# Fitting a nanobody to a helix and a strand of ZapA

On one helix of the bacterial cell division protein ZapA sits a glutamate that three side chains of a designed nanobody reach at once. Around it, the site takes in more of the helix and a neighboring β-strand.

The ZapA sequence: MSNITIEINNREFLIACPDGEEERVLKLAERFSERVSKISERLNDLDHQRLFLIAGIEAEEDNQNILESQGIEQSTRRLKKILERLEKVE

The starting nanobody, 113 residues long: EVQLVESGGGVVQPGGSLRLSCVASRIPVPIDIMAWYRQTPGNQRDWLATIFLSGVKGYADSVKGRFTVSRDNAKNTVYLQMNSLRPEDTALYYCRDSESGYWGQGTLVTVSS

Predicted structure:
């Protein structure tokens, strides 16, 4: 485990990350940052917590649309992998 | 096919500064994701920082606050500004195109009195 600092929407986040996974986590964070930026342009948000919540809800909506088109089998594999990663971060 | 060339290494005193450059060629568009690593003898390469074309950045805790990554897309170049250098920063510094996995050949930084 190592700590990394990620900059999103002019805010810094310190995240613990498994060794060797730093760039993978950064790629996910960059994708999320782009979503946040698009929402921020529409809403002129002043509250980063609400902005991130909206972005998270939007990302979950997109994930459910993909799962509907790709079937349940793939979503089961993805959820298992996400759970395994969250267990390591704790 | 991408070719990466680092430059800007040298000898500097503790507390000093250096700016490393990584120029990418043989690619028709700017590199999307560029990372800096360093390596000391007998050890694996350590990740230091990554910069995305979008401007998102990430830093290892060991260099946060001292090193800054930046890019000039017109020149297809990524920089690593290293400040407050310490003897333990002595290493061979590499840039890497994170999508292709290609490495530069490295530039040596020596921090000594």
């Amino acid at each position: 485990m190592s700590n990394i600092t990620i900059e999103i929407n002019n805010r810094e986040f310190l995240i613990a990350c498994p060794d060797g996974e730093e760039e993978r986590v950064l790629k996910l964070a960059e994708r999320f940052s782009e979503r946040v930026s698009k929402i921020s342009e529409r809403l002129n948000d002043l509250d980063h917590q609400r902005l991130f919540l909206i972005a998270g809800i939007e990302a979950e909506e997109d994930n459910q649309n993909i799962l509907e088109s790709q079937g349940i089998e793939q979503s089961t594999r993805r959820l298992k992998k996400i759970l395994e990663r969250l267990e390591k971060v704790e | 096919e991408v070719q990466l060339v680092e430059s800007g290494g040298g000898v500097v005193q503790p507390g000093g500064s250096l700016r490393l450059s990584c120029v990418a060629s043989r690619i028709p568009v700017p590199i999307d994701i560029m990372a800096w690593y360093r390596q000391t003898p007998g050890n694996q390469r350590d990740w230091l920082a990554t910069i995305f074309l979008s401007g998102v950045k990430g830093y290892a805790d060991s260099v946060k606050g001292r090193f800054t990554v930046s890019r000039d897309n017109a020149k297809n170049t990524v920089y690593l500004q290293m400040n407050s250098l310490r003897p333990e920063d002595t290493a061979l510094y590499y840039c890497r195109d994170s999508e292709s996995g290609y490495w530069g050949q490295g530039t040596l930084v020596t921090v000594s009195s």

Numbering runs sequentially along each chain, without an antibody numbering scheme. The structures here are models, and every effect on binding comes from a computed interface score rather than an experiment.

The glutamate is ZapA's E23. At the start, it takes hydrogen bonds from the binder's Y37, T50 and S98 and forms a salt bridge with its R96. The binder's W47 and F52 rest against target L26, while its K57, Y59 and D61 pair backbone to backbone with the strand at target E7, T5 and N3.

Each variant makes substitutions in the incumbent, the best binder so far, and is judged against it.

## 1. F52->L and S54->N

Together, F52->L and S54->N are expected to hurt. In the incumbent's CDR2, the F52 ring lies across target L26, K27 and E30, and S54 hydrogen-bonds to that same E30. Leucine offers less flat surface and asparagine reaches farther than serine, so either could spoil the fit. The variant has no reliable pose to check this against.

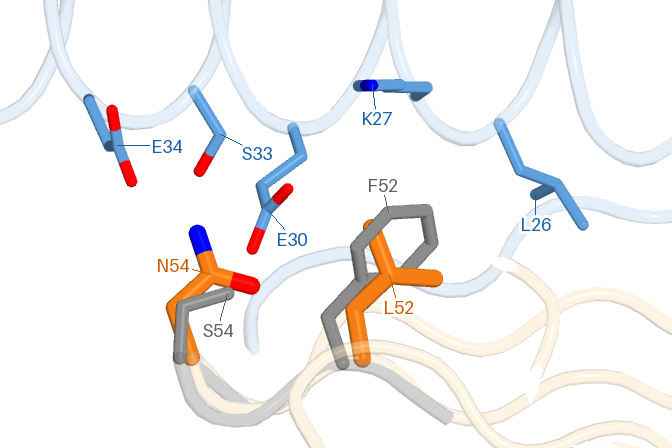
F52->L and S54->N near target L26, K27 and E30, with old side chains in gray, new ones in orange and target residues in blue. Only one of the repeated predictions is pictured each time, with dashes for its possible hydrogen bonds; the description keeps to bonds found in a majority of the models.

## 2. F52->K and S54->Y

With F52->K and S54->Y, the design is far inferior by the score. Lysine might seem a natural partner for target E30, but it replaces a ring that covers the greasy L26, while tyrosine adds bulk where a small hydroxyl met E30. The model cannot place this binder with confidence, so the blame stays shared.

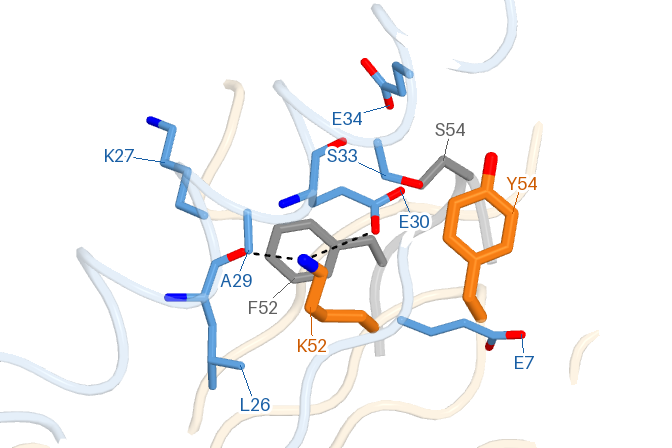
F52->K and S54->Y, with target residues including L26, K27 and E30.

## 3. S54->Y and Y59->F

Pairing S54->Y with Y59->F is expected to hurt badly, and no dependable pose emerges. Binder Y59 bonds to target T5 through its backbone, which phenylalanine could do too. Losing serine's hydrogen bond to target E30 is the more obvious suspect, although the missing hydroxyl at 59 may also matter.

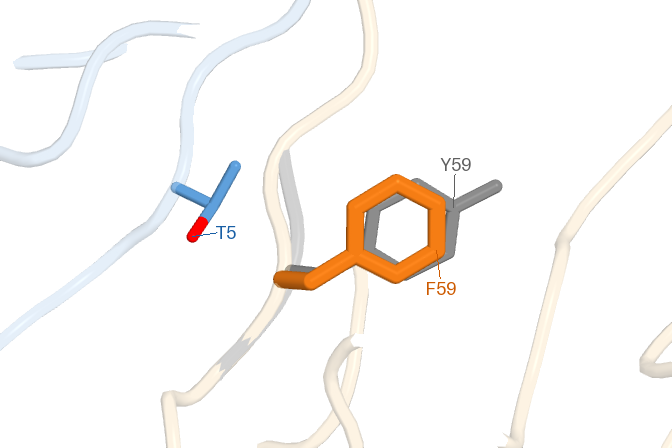
Y59->F beside target T5.

## 4. Y59->E and R96->F

Y59->E and R96->F give a variant that is much inferior by the score, with no settled binding geometry. In CDR3, phenylalanine cannot replace arginine's salt bridge to target E23. Glutamate at 59 also brings negative charge toward an already acidic site, so both substitutions may be costly.

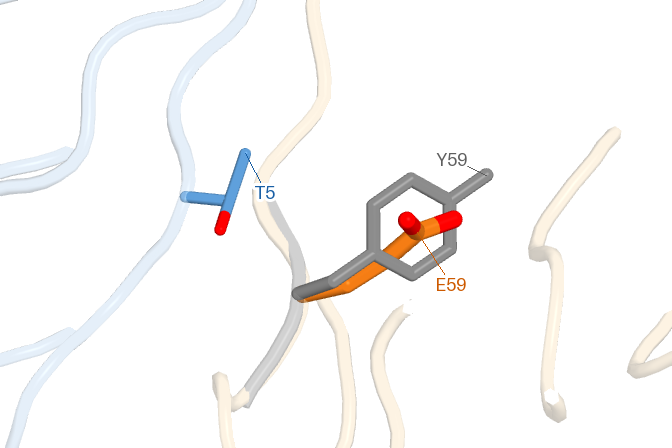
Y59->E next to target T5.

## 5. I33->M and S98->G

The combination of I33->M and S98->G is expected to help. In CDR1, I33 touched only target K27, whereas the longer, flexible methionine lies against both K27 and E23. Glycine gives up serine's hydrogen bond to E23 and makes a backbone hydrogen bond to K27.

Nearby, binder R96 now packs against E23 as well, while W47 loses its contact with that glutamate and T50 its hydrogen bond to it. Closer packing along these two long target side chains may outweigh the lost bonds, though neither substitution can be credited alone. Both carry forward in the new incumbent.

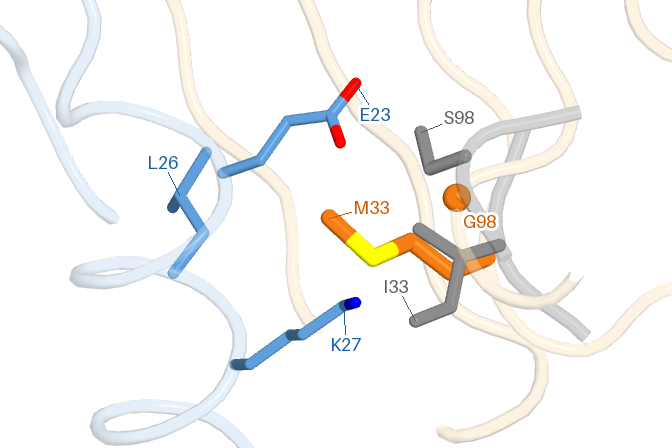
I33->M and S98->G with target E23, L26 and K27.

## 6. F52->I and K57->Y

A large loss in predicted binding follows F52->I and K57->Y. Isoleucine keeps position 52 hydrophobic but lacks the broad ring that spans the target helix. Binder K57 both pairs with the backbone of target E7 and lies against that residue, where a positive charge plausibly suits better than tyrosine. With the pose uncertain, these remain inferences.

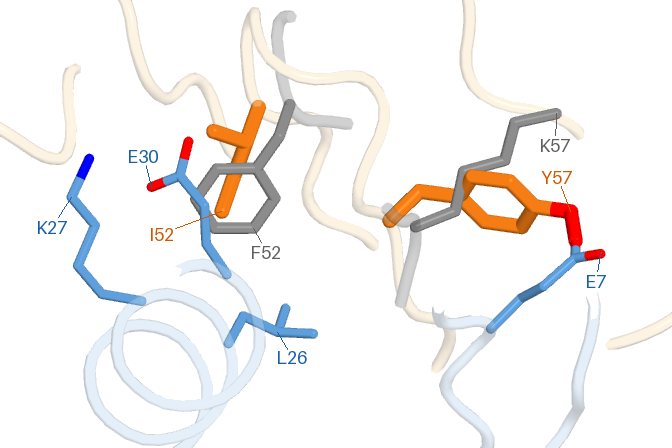
K57->Y and F52->I alongside target E7, L26, K27 and E30.

## 7. Y59->I and R96->S

By the score, Y59->I with R96->S is inferior. Isoleucine preserves the backbone hydrogen bond to target T5, showing that this bond does not require tyrosine. The short serine, however, has no lasting contact with ZapA, so arginine's salt bridge and packing with target E23 both disappear. That is the likelier cause.

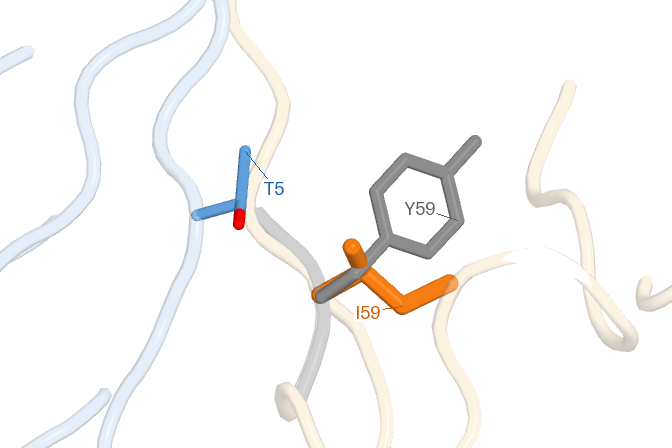
Y59->I at target T5.

## 8. S54->Y and E99->D

S54->Y, now accompanied by E99->D, is expected to hurt. Tyrosine loses serine's hydrogen bond to target E30 and finds no stable contact in its place. Binder E99 had no steady partner, and aspartate only grazes target K27. As with the earlier changes at 54, the result is consistent with a small hydroxyl fitting best beside E30.

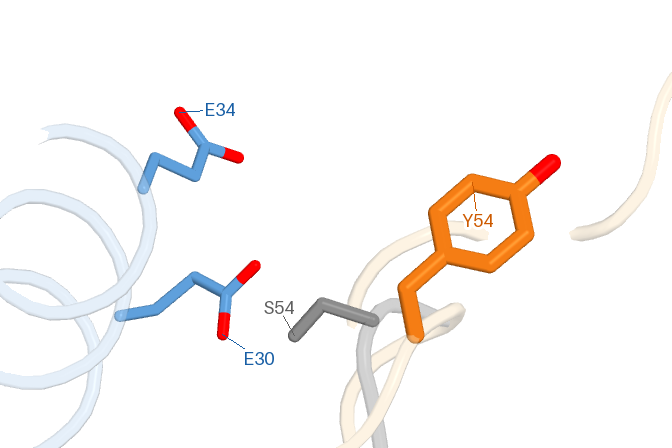
S54->Y near target E30 and E34.

## 9. Y59->L and G98->R

The variant carrying Y59->L and G98->R comes out inferior by the score. Leucine keeps the backbone bond to target T5. The new arginine trades glycine's bond with target K27 for packing and a salt bridge with target E23, and binder W47 and T50 regain their contacts with E23.

But binder R96 loses both its salt bridge and its packing there, and M33 lets go of K27. The second arginine seems to displace the first rather than add to it, although the loss of tyrosine at 59 could contribute.

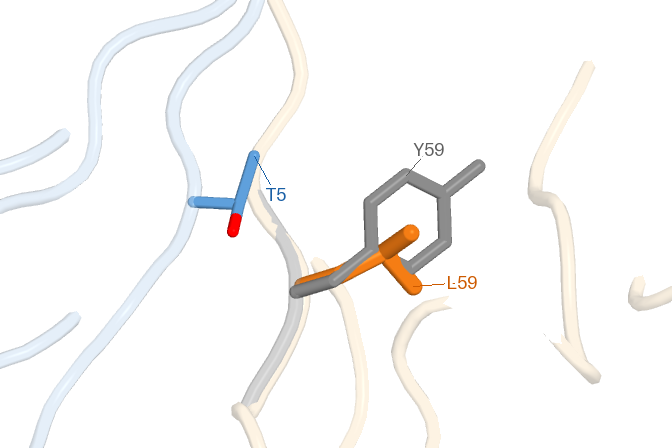
Y59->L opposite target T5.

## 10. D32->N and E99->Y

D32->N and E99->Y make a design that is superior by the score. Binder D32 sat close to target E30, one negative charge beside another. Asparagine is similar in size but neutral, and probably relieves the repulsion even without a steady contact of its own.

At 99, a glutamate with no consistent partner becomes a tyrosine that rests on target K27, whose long hydrocarbon stem suits an aromatic ring. Either effect could explain the gain, and both substitutions join the incumbent.

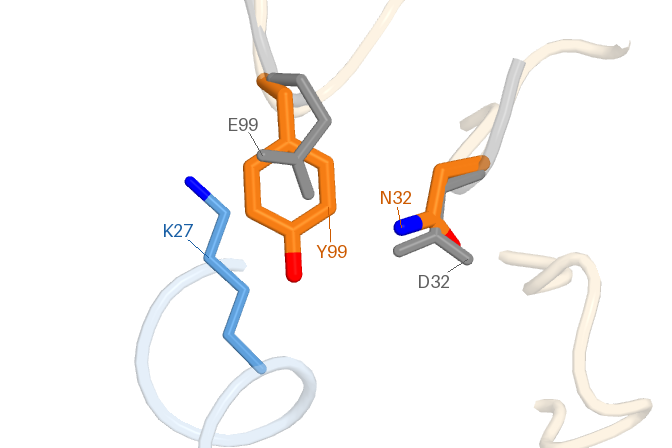
E99->Y and D32->N, with target K27.

## 11. T50->D and K57->N

Introducing T50->D and K57->N is expected to hurt severely, and leaves no trustworthy pose. Binder T50 sits against target L26, a poor neighbor for a charged carboxylate. Asparagine at 57 removes the long, positive side chain beside target E7. Both changes make the binder more negative against an acidic surface.

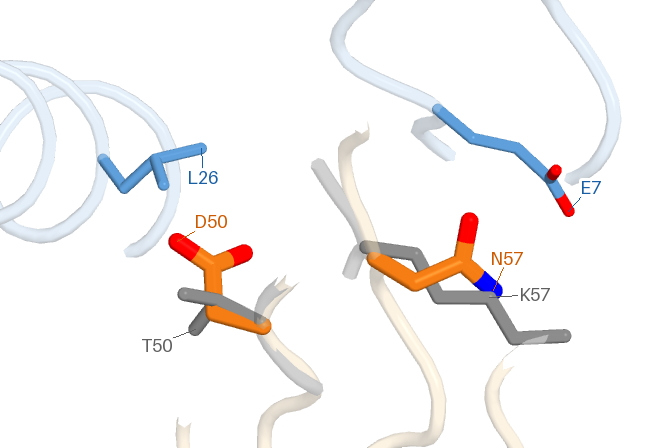
K57->N and T50->D laid onto the earlier design's pose, with target E7 and L26.

## 12. G58->L and R96->L

With G58->L and R96->L, the score marks the design as far inferior, and its placement is unresolved. Binder G58 just brushes target T5, I6 and L26 where strand meets helix, so a leucine may have no room. The other leucine removes the salt bridge to target E23, like each earlier replacement of R96.

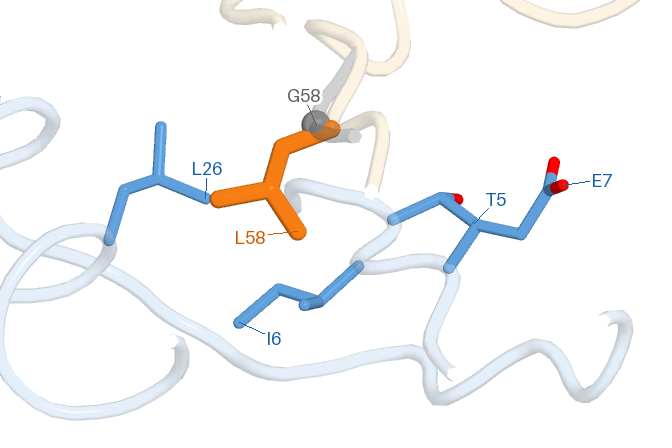
G58->L overlaid on the earlier design's pose, among target T5, I6, E7 and L26.

## 13. V56->A and Y59->D

The pair V56->A and Y59->D is expected to do considerable harm. Binder V56 bridges strand and helix by touching target I8 and E30, and alanine may be too short for that. Aspartate is a poor strand former and could weaken the pairing with target T5. No convincing pose is available to separate the two.

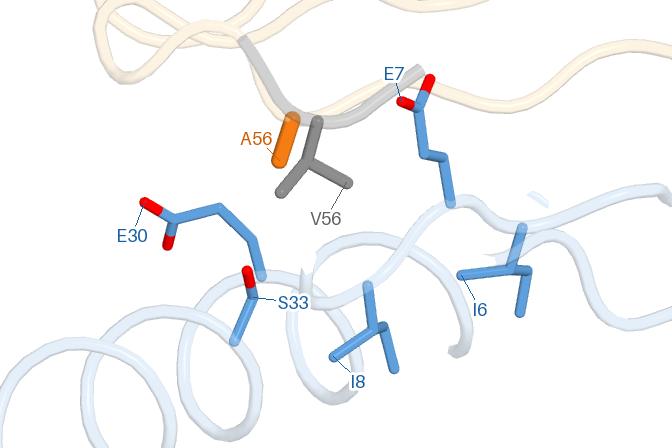
V56->A with target residues including I6, I8 and E30.

## 14. M33->W and Y99->E

M33->W plus Y99->E is inferior by the score. Tryptophan keeps methionine's contact with target E23 but misses K27. Glutamate at 99 again holds no steady contact, despite its opposite charge to that lysine. Binder G98 also loses its bond to K27, and R96 stops packing on E23 as Y37 begins to. Losing all three contacts with K27 probably explains the decline.

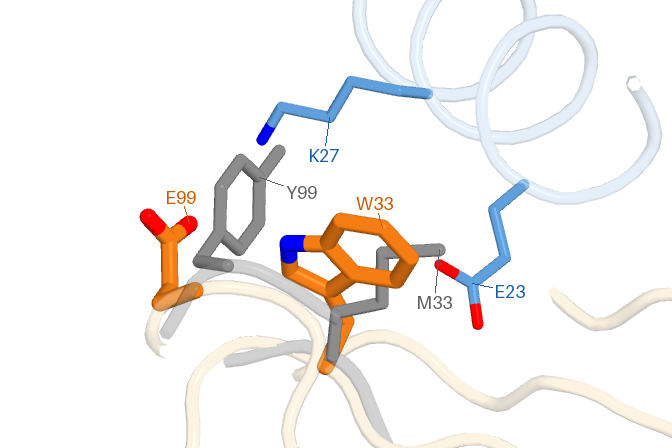
M33->W and Y99->E by target E23 and K27.

## 15. P28->T and S100->R

P28->T and S100->R are expected to make little difference. Neither binder position has a sustained contact with ZapA before or after, so the added positive charge appears to find no partner. The incumbent stays.

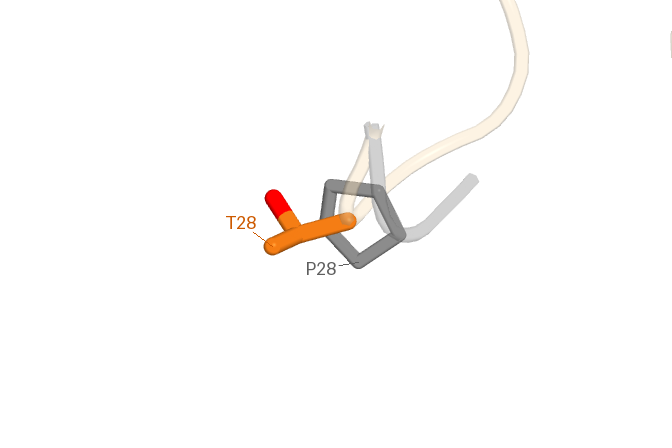
P28->T, with no target residue close enough to draw.

## 16. V56->S and Y99->W

Combining V56->S with Y99->W is expected to hurt greatly, and the model finds no secure pose. Serine, like alanine, shrinks the side chain that touched target I8 and E30, and it adds polarity. Tryptophan stays aromatic but may not sit on target K27 as tyrosine does. Their separate effects are unknown.

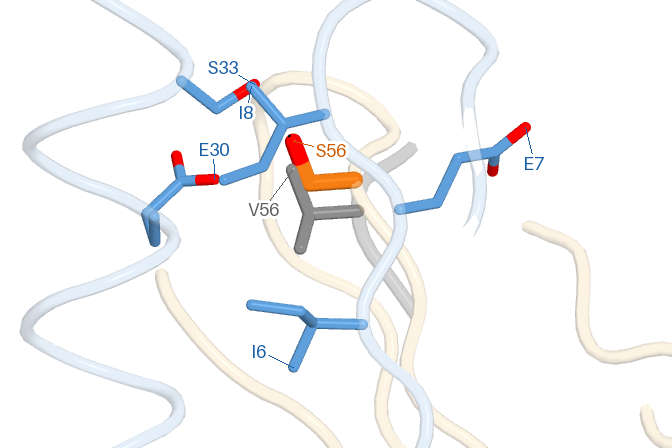
V56->S with target residues including I6, I8 and E30.

## What ZapA asks of a binder

The best design is variant 10, which carries D32->N, I33->M, S98->G and E99->Y. It is far superior to the start by the score, and its predicted interface is moderately confident.

Its sequence: EVQLVESGGGVVQPGGSLRLSCVASRIPVPINMMAWYRQTPGNQRDWLATIFLSGVKGYADSVKGRFTVSRDNAKNTVYLQMNSLRPEDTALYYCRDGYSGYWGQGTLVTVSS

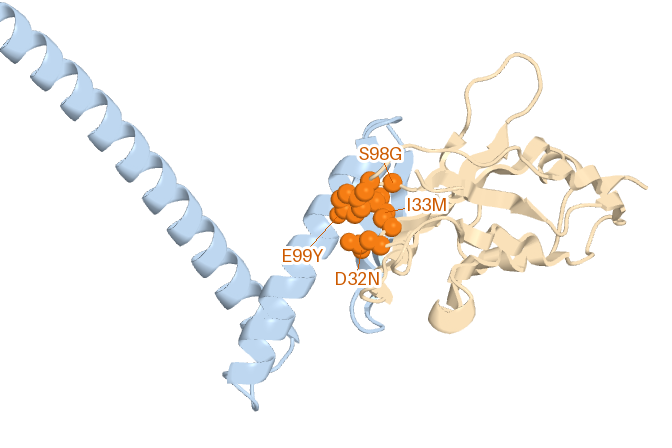
The final complex, with ZapA in pale blue, the nanobody in pale orange and side chains that differ from the start as orange spheres.

Because substitutions came in pairs, the lessons for single positions are inferences. On the helix, the predictions favor one arginine, at binder position 96, to pair with target E23, supported by a hydrogen bond from binder Y37. Target K27 is best met by packing and a backbone bond, supplied by the binder's M33, Y99 and G98. Target L26 suits the uncharged cover of binder W47, T50 and F52, and target E30 suits a small hydroxyl at binder position 54.

Along the strand, the models keep the backbone pairing of binder K57, Y59 and D61, with K64 forming a salt bridge to target E12. They favor a branched hydrophobic side chain at binder 56 and glycine at 58. Every variant replacing Y59 fares worse, though its backbone bond alone does not explain why.

The predictions argue against acidic side chains facing the target's glutamates or L26, bulk at binder 54 or 58, losing the ring at 52, shrinking 56, and a second arginine that competes for target E23.